The target is a PTS EIIB type-1 domain, part of the bacterial phosphotransferase system for sugar uptake, and the binder is an antibody Fv. The site consists mainly of helical surface and adjoining loops.

Target sequence: MLKALSRVFKMLTQVNPNLVQDVDTIINAIGGMENLVETGACATRLRLTLKDTSIVNQKALKAHGAHGVVIIDERHIQIIYGVKANTYSQEMEERRIKHI

Starting heavy and light chains: VH: EVQLQQSGAELVKPGASVKLSCKASGYTLPIPRFYWVKQRPGQGPEWIGEISTRSGLIKFNEKFKSKATLTVDKSSSTAYIQLSSLTSEDSAVYYCSSLVRDEENGDEEQYWGQGTTLTVSS VL: DVVMTQTPKFLLVSAGDRVTITCKASQSVILFVAWYQQKPGQSPKLLIYYNIFRATGVPDRFTGSGYGTDFTFTISAVQAEDLAVYFCQQNFRIPQTFGGGTKLEIK

Backbone model:
Amino acid sequence: MLKALSRVFKMLTQVNPNLVQDVDTIINAIGGMENLVETGACATRLRLTLKDTSIVNQKALKAHGAHGVVIIDERHIQIIYGVKANTYSQEMEERRIKHI
Amino acid sequence: EVQLQQSGAELVKPGASVKLSCKASGYTLPIPRFYWVKQRPGQGPEWIGEISTRSGLIKFNEKFKSKATLTVDKSSSTAYIQLSSLTSEDSAVYYCSSLVRDEENGDEEQYWGQGTTLTVSS
Amino acid sequence: DVVMTQTPKFLLVSAGDRVTITCKASQSVILFVAWYQQKPGQSPKLLIYYNIFRATGVPDRFTGSGYGTDFTFTISAVQAEDLAVYFCQQNFRIPQTFGGGTKLEIK
Repeated sequence: MLKALSRVFKMLTQVNPNLVQDVDTIINAIGGMENLVETGACATRLRLTLKDTSIVNQKALKAHGAHGVVIIDERHIQIIYGVKANTYSQEMEERRIKHI
Repeated sequence: EVQLQQSGAELVKPGASVKLSCKASGYTLPIPRFYWVKQRPGQGPEWIGEISTRSGLIKFNEKFKSKATLTVDKSSSTAYIQLSSLTSEDSAVYYCSSLVRDEENGDEEQYWGQGTTLTVSS
Repeated sequence: DVVMTQTPKFLLVSAGDRVTITCKASQSVILFVAWYQQKPGQSPKLLIYYNIFRATGVPDRFTGSGYGTDFTFTISAVQAEDLAVYFCQQNFRIPQTFGGGTKLEIK
């Protein structure tokens, strides 16, 4: 009984598994949480401030579904994800705050 | 082309410390990161950690936190690993490595040093 | 730590044979697997990264596939110069970890 109730509660409060895995992939491809300074998004792009953009795995991002990767300078990058960009940005920011 | 040149073989006594070097040279911009790997004969490589030349940020295998110290000299493009309190378990080949990605197409190119043999003999 | 269980440990094959090497991760690494070649007396050489991409200059007889925990590396027609030890590696979780290796010998 108690195990069954705990399982139902977890299902109701569970984060979207696809979102979690998507963000895990993005964070790894940008060099890990330690490399992430600031998150942001516009309508279709993640706009990230990193410690070092030279370590970004662009092929991993594109294979994951990014339509493009734009390296602005040594600290700024934009990743074109379309409508999911804001959702990704919010999840990434939540993790960044917990990581601090 | 980028080359990683490592310091020569070392024969040391147990309890000593040793500092190994890895110098990058070539026509490209400064190497952004150096990786260190330990490999004993007949075994797979074991990742020790990495150090960023830009930020000094270090990522470590916790197994090596008390054994190894990673440093980098930005002006000479040289990475160092210092190994302390040496035992026979530290006898291995130590490799440095670096990864460079092409900014236009994202292709990865990985460079490896030739390795430094460390022998800890009682 | 993620344990990479690599099989087989040893292969003796003829030139032109198809070689298949597998790695199983103890937990999901999604697609973050690389494959390395190490010839006798040499440092490791990256062949495959992010599961499917060949490094610069790597012939297309070398391929990778898999997802999550189960990964496969294939040499479609082995050449004499392919004599080496091959390692899988995950780079999704710290510490990065390698498989135990597969020694490939050619008759």

Numbering runs sequentially along each chain rather than by an antibody scheme. At the start, the heavy chain meets target G31, E34 and the stretch from D52 to K59, while the light chain lies against helical residues from Q21 to N28 and from K59 to A63. All structures and binding outcomes here are computed, and none has been measured. Each trial is judged against the template, meaning the best design so far.

Trial 1 combines heavy-chain S52→A and R101→Q with light-chain F32→W. S52 grazes target D52, R101 hydrogen-bonds to the I55 backbone and rests on V56 and N57, and F32 lies on T25 and N28. The predicted effect on binding is favorable, and this design becomes the template. A52 brushes target D52 and I55, Q101 bonds to N57, and W32 extends its reach to A29 and A60. Heavy-chain R33 and S55 also gain hydrogen bonds, while light-chain F92 loses one. The larger indole plausibly covers the helices better, but no swap can be credited alone.

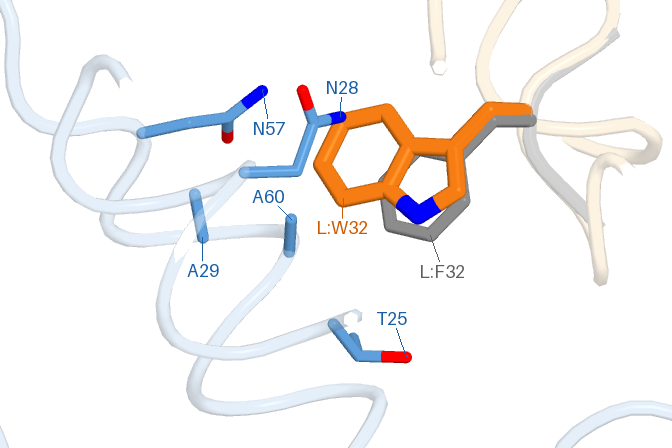
Light-chain F32→W, with the old binder laid onto the new pose, shows the old side chain in gray, the new in orange, and target T25, N28, A29, N57 and A60 in blue. In every panel, a dashed line is a polar contact in that particular model; the discussion ignores those that don't recur across predictions.

Trial 2 makes heavy-chain Q101→E in CDR-H3, where the glutamine hydrogen-bonds to target N57. With this swap, predicted affinity falls sharply. E101 bonds to the target K59 backbone instead. A carboxylate cannot donate hydrogen bonds as an amide does, and its charge may be costly to bury here.

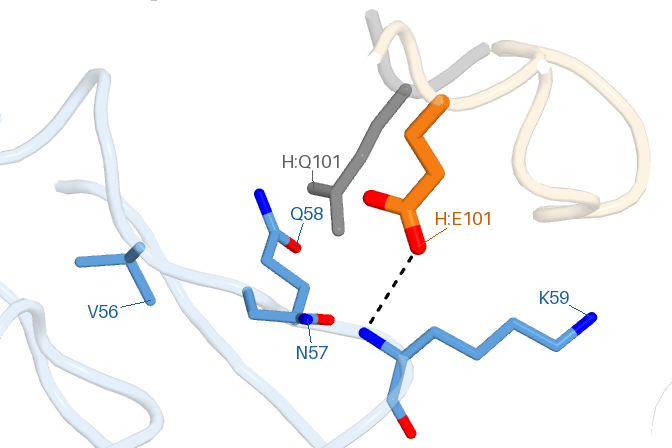
Heavy-chain Q101→E is shown with target V56, N57, Q58 and K59.

Trial 3 replaces the same N57-bonded glutamine through heavy-chain Q101→L. The modelled effect on binding is a reduction. Leucine rests against target N57 but cannot bond to it. With the glutamate result, this suggests that the position favors a neutral polar group, and that filling the space is not enough.

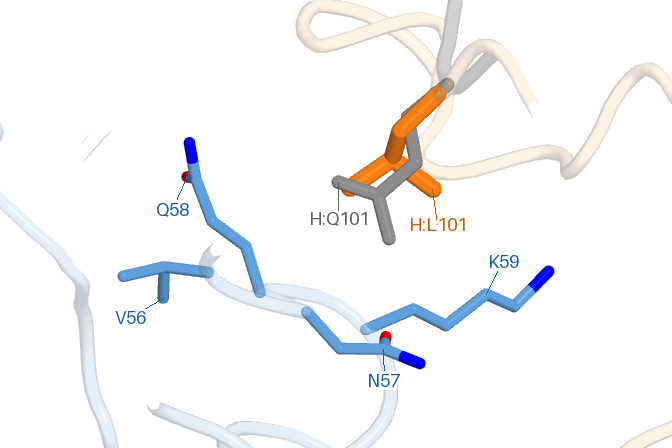
Heavy-chain Q101→L is shown with target V56, N57, Q58 and K59.

Trial 4 is light-chain I30→V, at a CDR-L1 residue lying against target Q21. The variant is predicted to underperform the template. Valine still touches Q21, but light-chain W32 loses target N28 and A29, and Y50 shifts from A63 toward N57 and K59. The missing methyl group may help seat the neighboring aromatic rings.

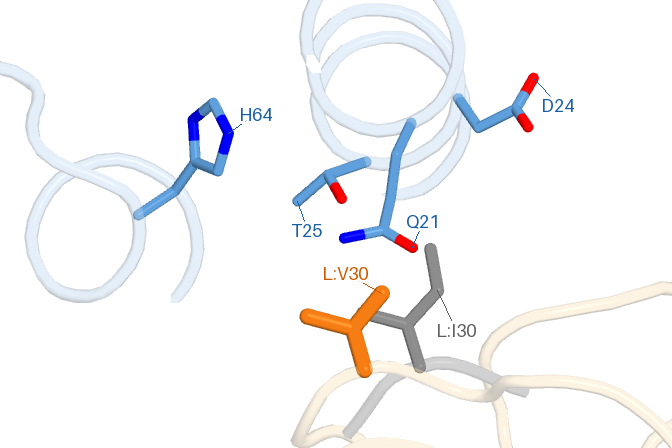
Light-chain I30→V is shown with target Q21, D24, T25 and H64.

Trial 5 makes light-chain Y50→E in CDR-L2, where the tyrosine covers target A60, A63 and H64 and hydrogen-bonds to H64. The computed effect is strongly unfavorable. E50 bonds to target N57, the pose moves, and light-chain F53 and N91 lose their contacts with A63 and N28. A charged group is probably a poor substitute for a ring over two alanines.

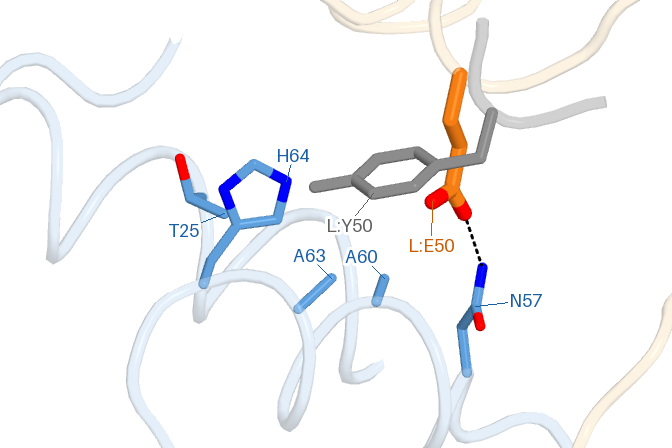
Light-chain Y50→E is shown with target T25, N57, A60, A63 and H64.

Trial 6 combines heavy-chain R54→Q with light-chain Y49→Q and F53→M. R54 leans on target E74, Y49 touches and hydrogen-bonds to K59, and F53 lies on K59 and A63. Expected affinity drops steeply. In a shifted pose, Q54 only skims target D52 and S54, Q49 has no lasting partner, and M53 meets M1, L5 and K59. Losing a positive charge near acidic residues and losing two rings could both contribute.

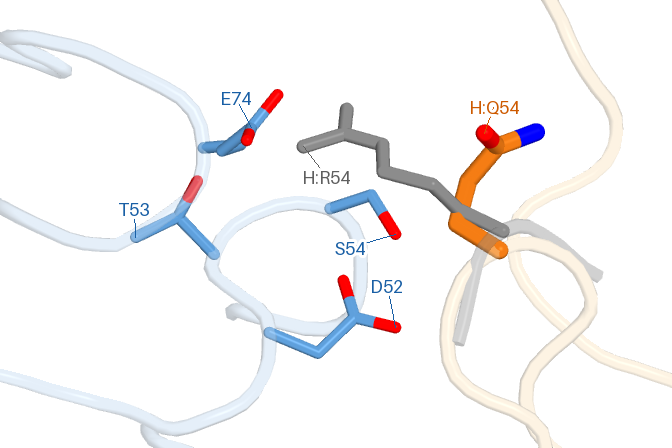
Heavy-chain R54→Q is shown with target D52, T53, S54 and E74.

Trial 7 brings together heavy-chain L57→F and K59→E with light-chain L31→S. L57 rests on target N35, the lysine bonds to the G31 backbone, and L31 grazes H64. The result is a large reduction in predicted binding. No reliable pose emerges, so contacts cannot explain it, although glutamate could not replace lysine as a donor to a backbone carbonyl.

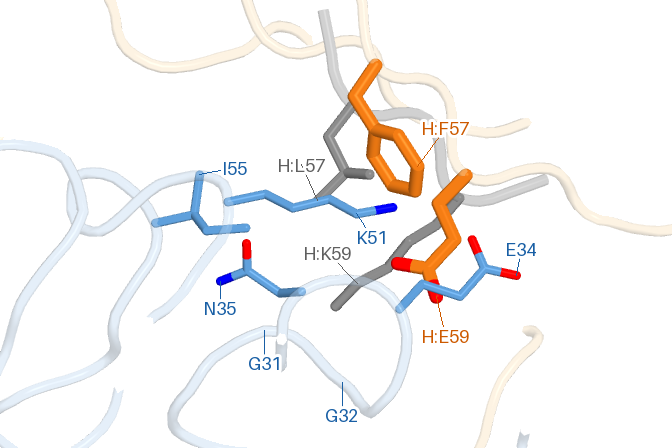
Heavy-chain L57→F and K59→E, laid onto the earlier design's pose, are shown with target G31, G32, E34, N35, K51 and I55.

Trial 8 makes heavy-chain D107→N with light-chain L31→I and F92→T. D107 forms a salt bridge with target K59, L31 brushes H64, and F92 covers D24 and N28. The variant falls far short of the template in predicted binding. N107 and I31 hold no steady contacts, and T92 only skims target D24, T25 and N28. The lost ion pair and lost ring are both plausible causes.

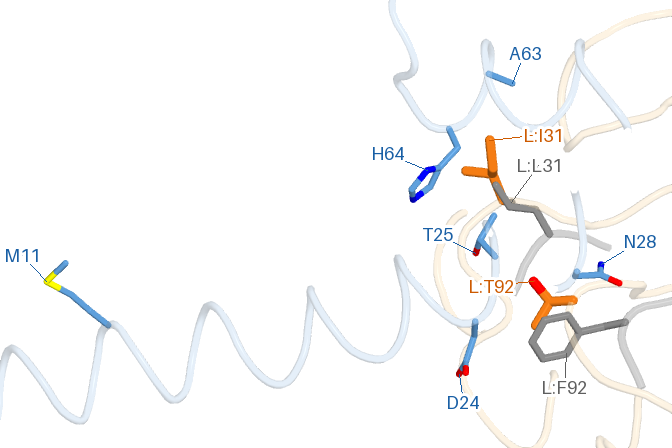
Light-chain F92→T and L31→I are shown with target M11, D24, T25, N28, A63 and H64.

Trial 9 joins heavy-chain S55→N to light-chain L31→I and F92→Y. S55 hydrogen-bonds to target D52 through both backbone and side chain, L31 grazes H64, and F92 lies on D24 and N28. The modelled effect is highly unfavorable. The complex has no dependable pose, leaving the cause unresolved even though each swap looks conservative.

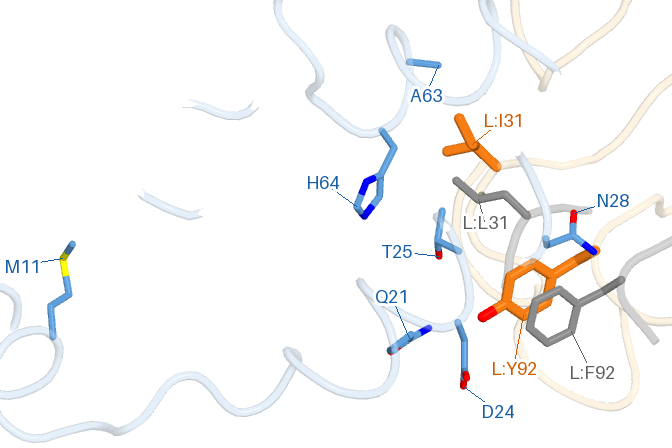
Light-chain F92→Y and L31→I are shown with target M11, Q21, D24, T25, N28, A63 and H64.

Trial 10 makes light-chain F92→N alone, replacing the CDR-L3 ring that lies on target D24 and N28. Predicted affinity falls a long way. Asparagine keeps only a faint contact with N28. Although these target residues are polar, they seem to favor a broad nonpolar face laid across them over a small polar partner.

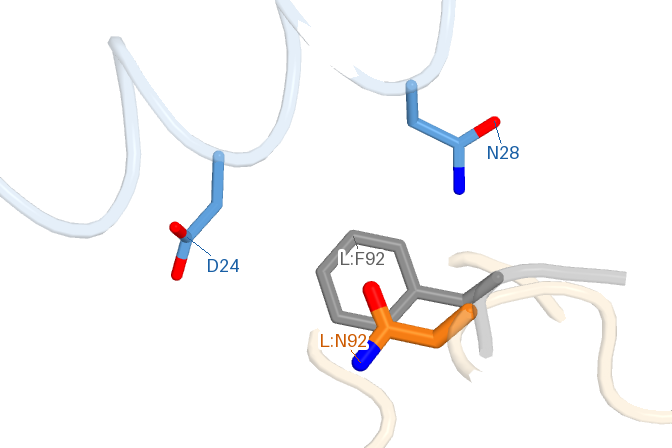
Light-chain F92→N is shown with target D24 and N28.

Trial 11 is heavy-chain L57→G, at the CDR-H2 leucine resting on target N35. The computed effect on binding is a large reduction. Glycine makes no stable contact, and heavy-chain S55 loses its hold on target D52, although heavy-chain K59 gains a salt bridge with E34. Leucine probably helps keep the loop in position, while glycine lets it loosen.

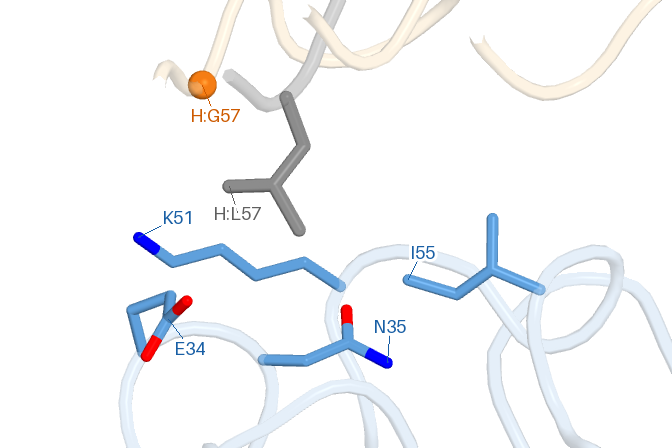
Heavy-chain L57→G is shown with target E34, N35, K51 and I55.

Trial 12 makes heavy-chain P32→S in CDR-H1, where the proline only grazes target S54 and I55. The variant is predicted to outperform the template and takes its place. Serine settles against target S54, and the backbone of heavy-chain E103 gains a hydrogen bond to Q58. Releasing proline's constraint while keeping the side chain small may let the loops fit more closely.

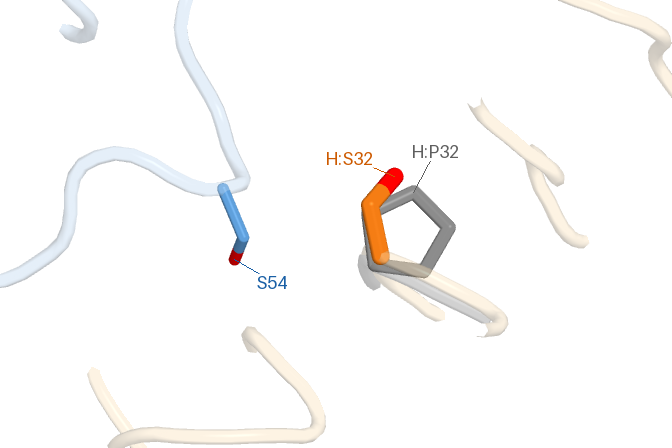
Heavy-chain P32→S is shown with target S54.

Trial 13 is heavy-chain S55→Y, replacing the serine doubly hydrogen-bonded to target D52. The expected effect is unfavorable. Tyrosine touches target K51, D52 and R75, but both bonds disappear, as does that between heavy-chain E103 and target Q58. Wider contact apparently does not repay the loss of well-placed bonds to the aspartate.

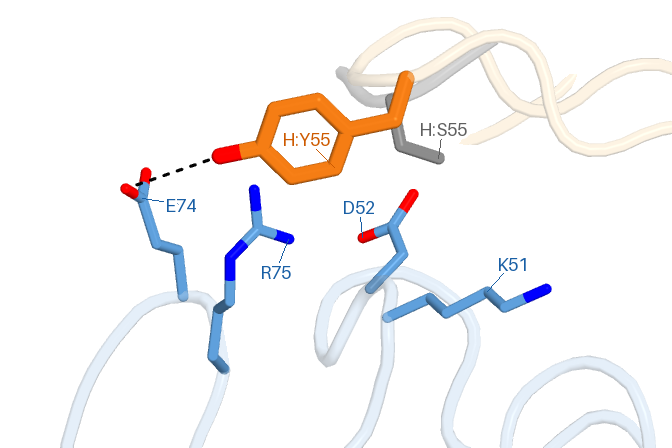
Heavy-chain S55→Y is shown with target K51, D52, E74 and R75.

Trial 14 makes light-chain Y49→R, at a framework tyrosine that lies against target K59 and hydrogen-bonds to it. Modelled affinity falls. Arginine finds no steady partner, and light-chain Y50 loses target A63. Like glutamine earlier, it lacks a ring to lay along the lysine, and its positive charge may add repulsion.

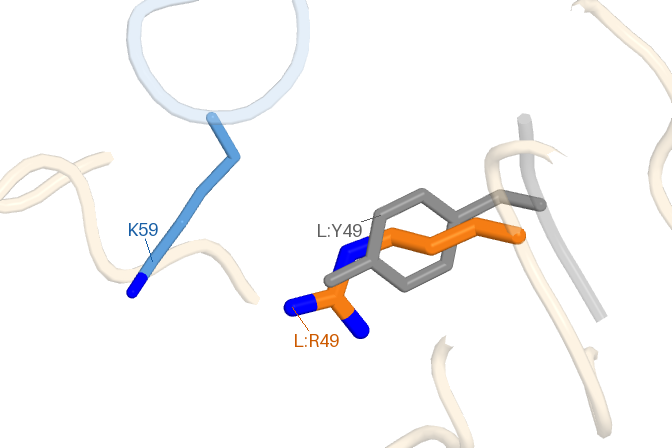
Light-chain Y49→R is shown with target K59.

Trial 15 is heavy-chain S32→W, at the serine now resting on target S54. The predicted effect is a large reduction in binding. Tryptophan touches the same residue without adding partners, and the bond from heavy-chain E103 to target Q58 is lost. Its bulk may prevent the close fit that serine allows.

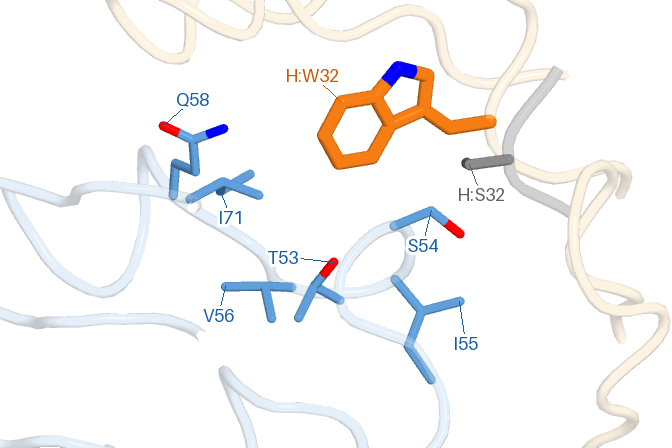
Heavy-chain S32→W is shown with target T53, S54, I55, V56, Q58 and I71.

Trial 16 makes light-chain F53→L in CDR-L2, where the ring currently touches target A63. The variant surpasses the template in predicted binding and replaces it. Leucine meets both K59 and A63, while light-chain Y50 and Y67 gain packing against target T25 and Q21. A compact, branched side chain may let the light chain sit more snugly on the helices.

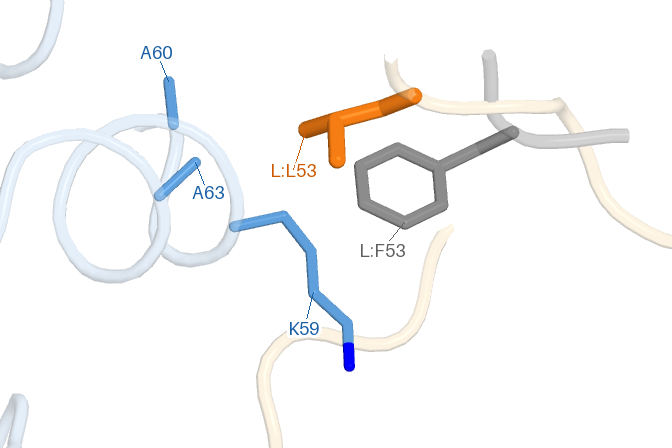
Light-chain F53→L is shown with target K59, A60 and A63.

Trial 17 combines heavy-chain R33→T, L57→Y and Q101→K. R33 touches target I55 and bonds to its backbone, L57 rests on N35, and Q101 now bonds to the V56 backbone. The computed effect is strongly unfavorable. T33 only brushes I55, Y57 lies on E34 and I55, and K101 bonds to the backbone of target S54, I55 and V56. Meanwhile heavy-chain S32, S55 and K59 each lose an interaction. The new contacts seem not to offset this wider disruption, which cannot be assigned to one swap.

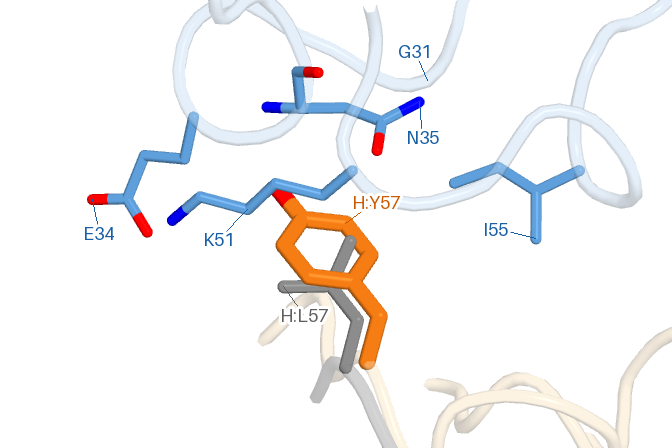
Heavy-chain L57→Y is shown with target G31, E34, N35, K51 and I55.

Trial 18 is heavy-chain R54→N. In this template the arginine forms a salt bridge with target D52, hydrogen-bonds to T53 and touches S54 and E74. Predicted affinity drops sharply. Asparagine only skims D52 and S54, and heavy-chain S32, E103 and N105 lose contacts too. Like glutamine earlier, it probably lacks the reach and charge that this acidic patch favors.

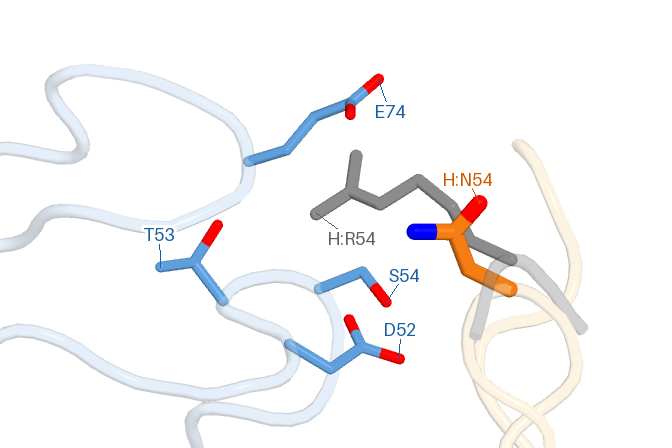
Heavy-chain R54→N is shown with target D52, T53, S54 and E74.

The best design overall comes from trial 16 and carries heavy-chain P32→S, S52→A and R101→Q with light-chain F32→W and F53→L. It is predicted to bind far better than the starting design, with a confidently modelled interface.

Final heavy and light chains: VH: EVQLQQSGAELVKPGASVKLSCKASGYTLPISRFYWVKQRPGQGPEWIGEIATRSGLIKFNEKFKSKATLTVDKSSSTAYIQLSSLTSEDSAVYYCSSLVQDEENGDEEQYWGQGTTLTVSS VL: DVVMTQTPKFLLVSAGDRVTITCKASQSVILWVAWYQQKPGQSPKLLIYYNILRATGVPDRFTGSGYGTDFTFTISAVQAEDLAVYFCQQNFRIPQTFGGGTKLEIK

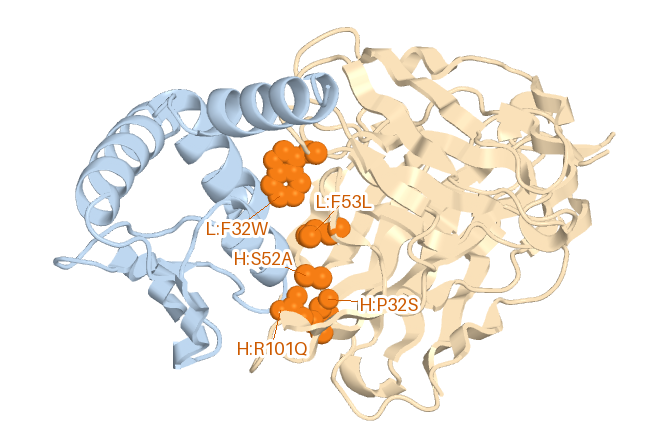
The final complex shows the target in pale blue, the binder in pale orange, and side chains that differ from the start as orange spheres.

Against the target's loops, the predictions favor precise polar contacts from the heavy chain. These are a long positive side chain at 54 and a small hydroxyl at 55 for target D52, and a neutral amide at 101 beside target V56 and N57. Small serine at heavy-chain 32 and leucine at 57 appear to support that fit. Heavy-chain R33, K59 and D107 engage target I55, G31 and K59 respectively, but they change only in combinations, so their individual worth is less certain.

Against the helices, the predictions favor aromatic and nonpolar cover from the light chain: Y49 on target K59, Y50 over A60 and A63, F92 across D24 and N28, I30 on Q21, and L53 on K59 and A63. Light-chain W32 spans both helices, though it is never tested alone. The predictions disfavor replacing the rings at light-chain 49, 50 and 92 with charged or small polar groups, adding bulk at heavy-chain 32 or 55, and shortening heavy-chain 54 or 57. They also disfavor an acid or a purely nonpolar side chain at heavy-chain 101.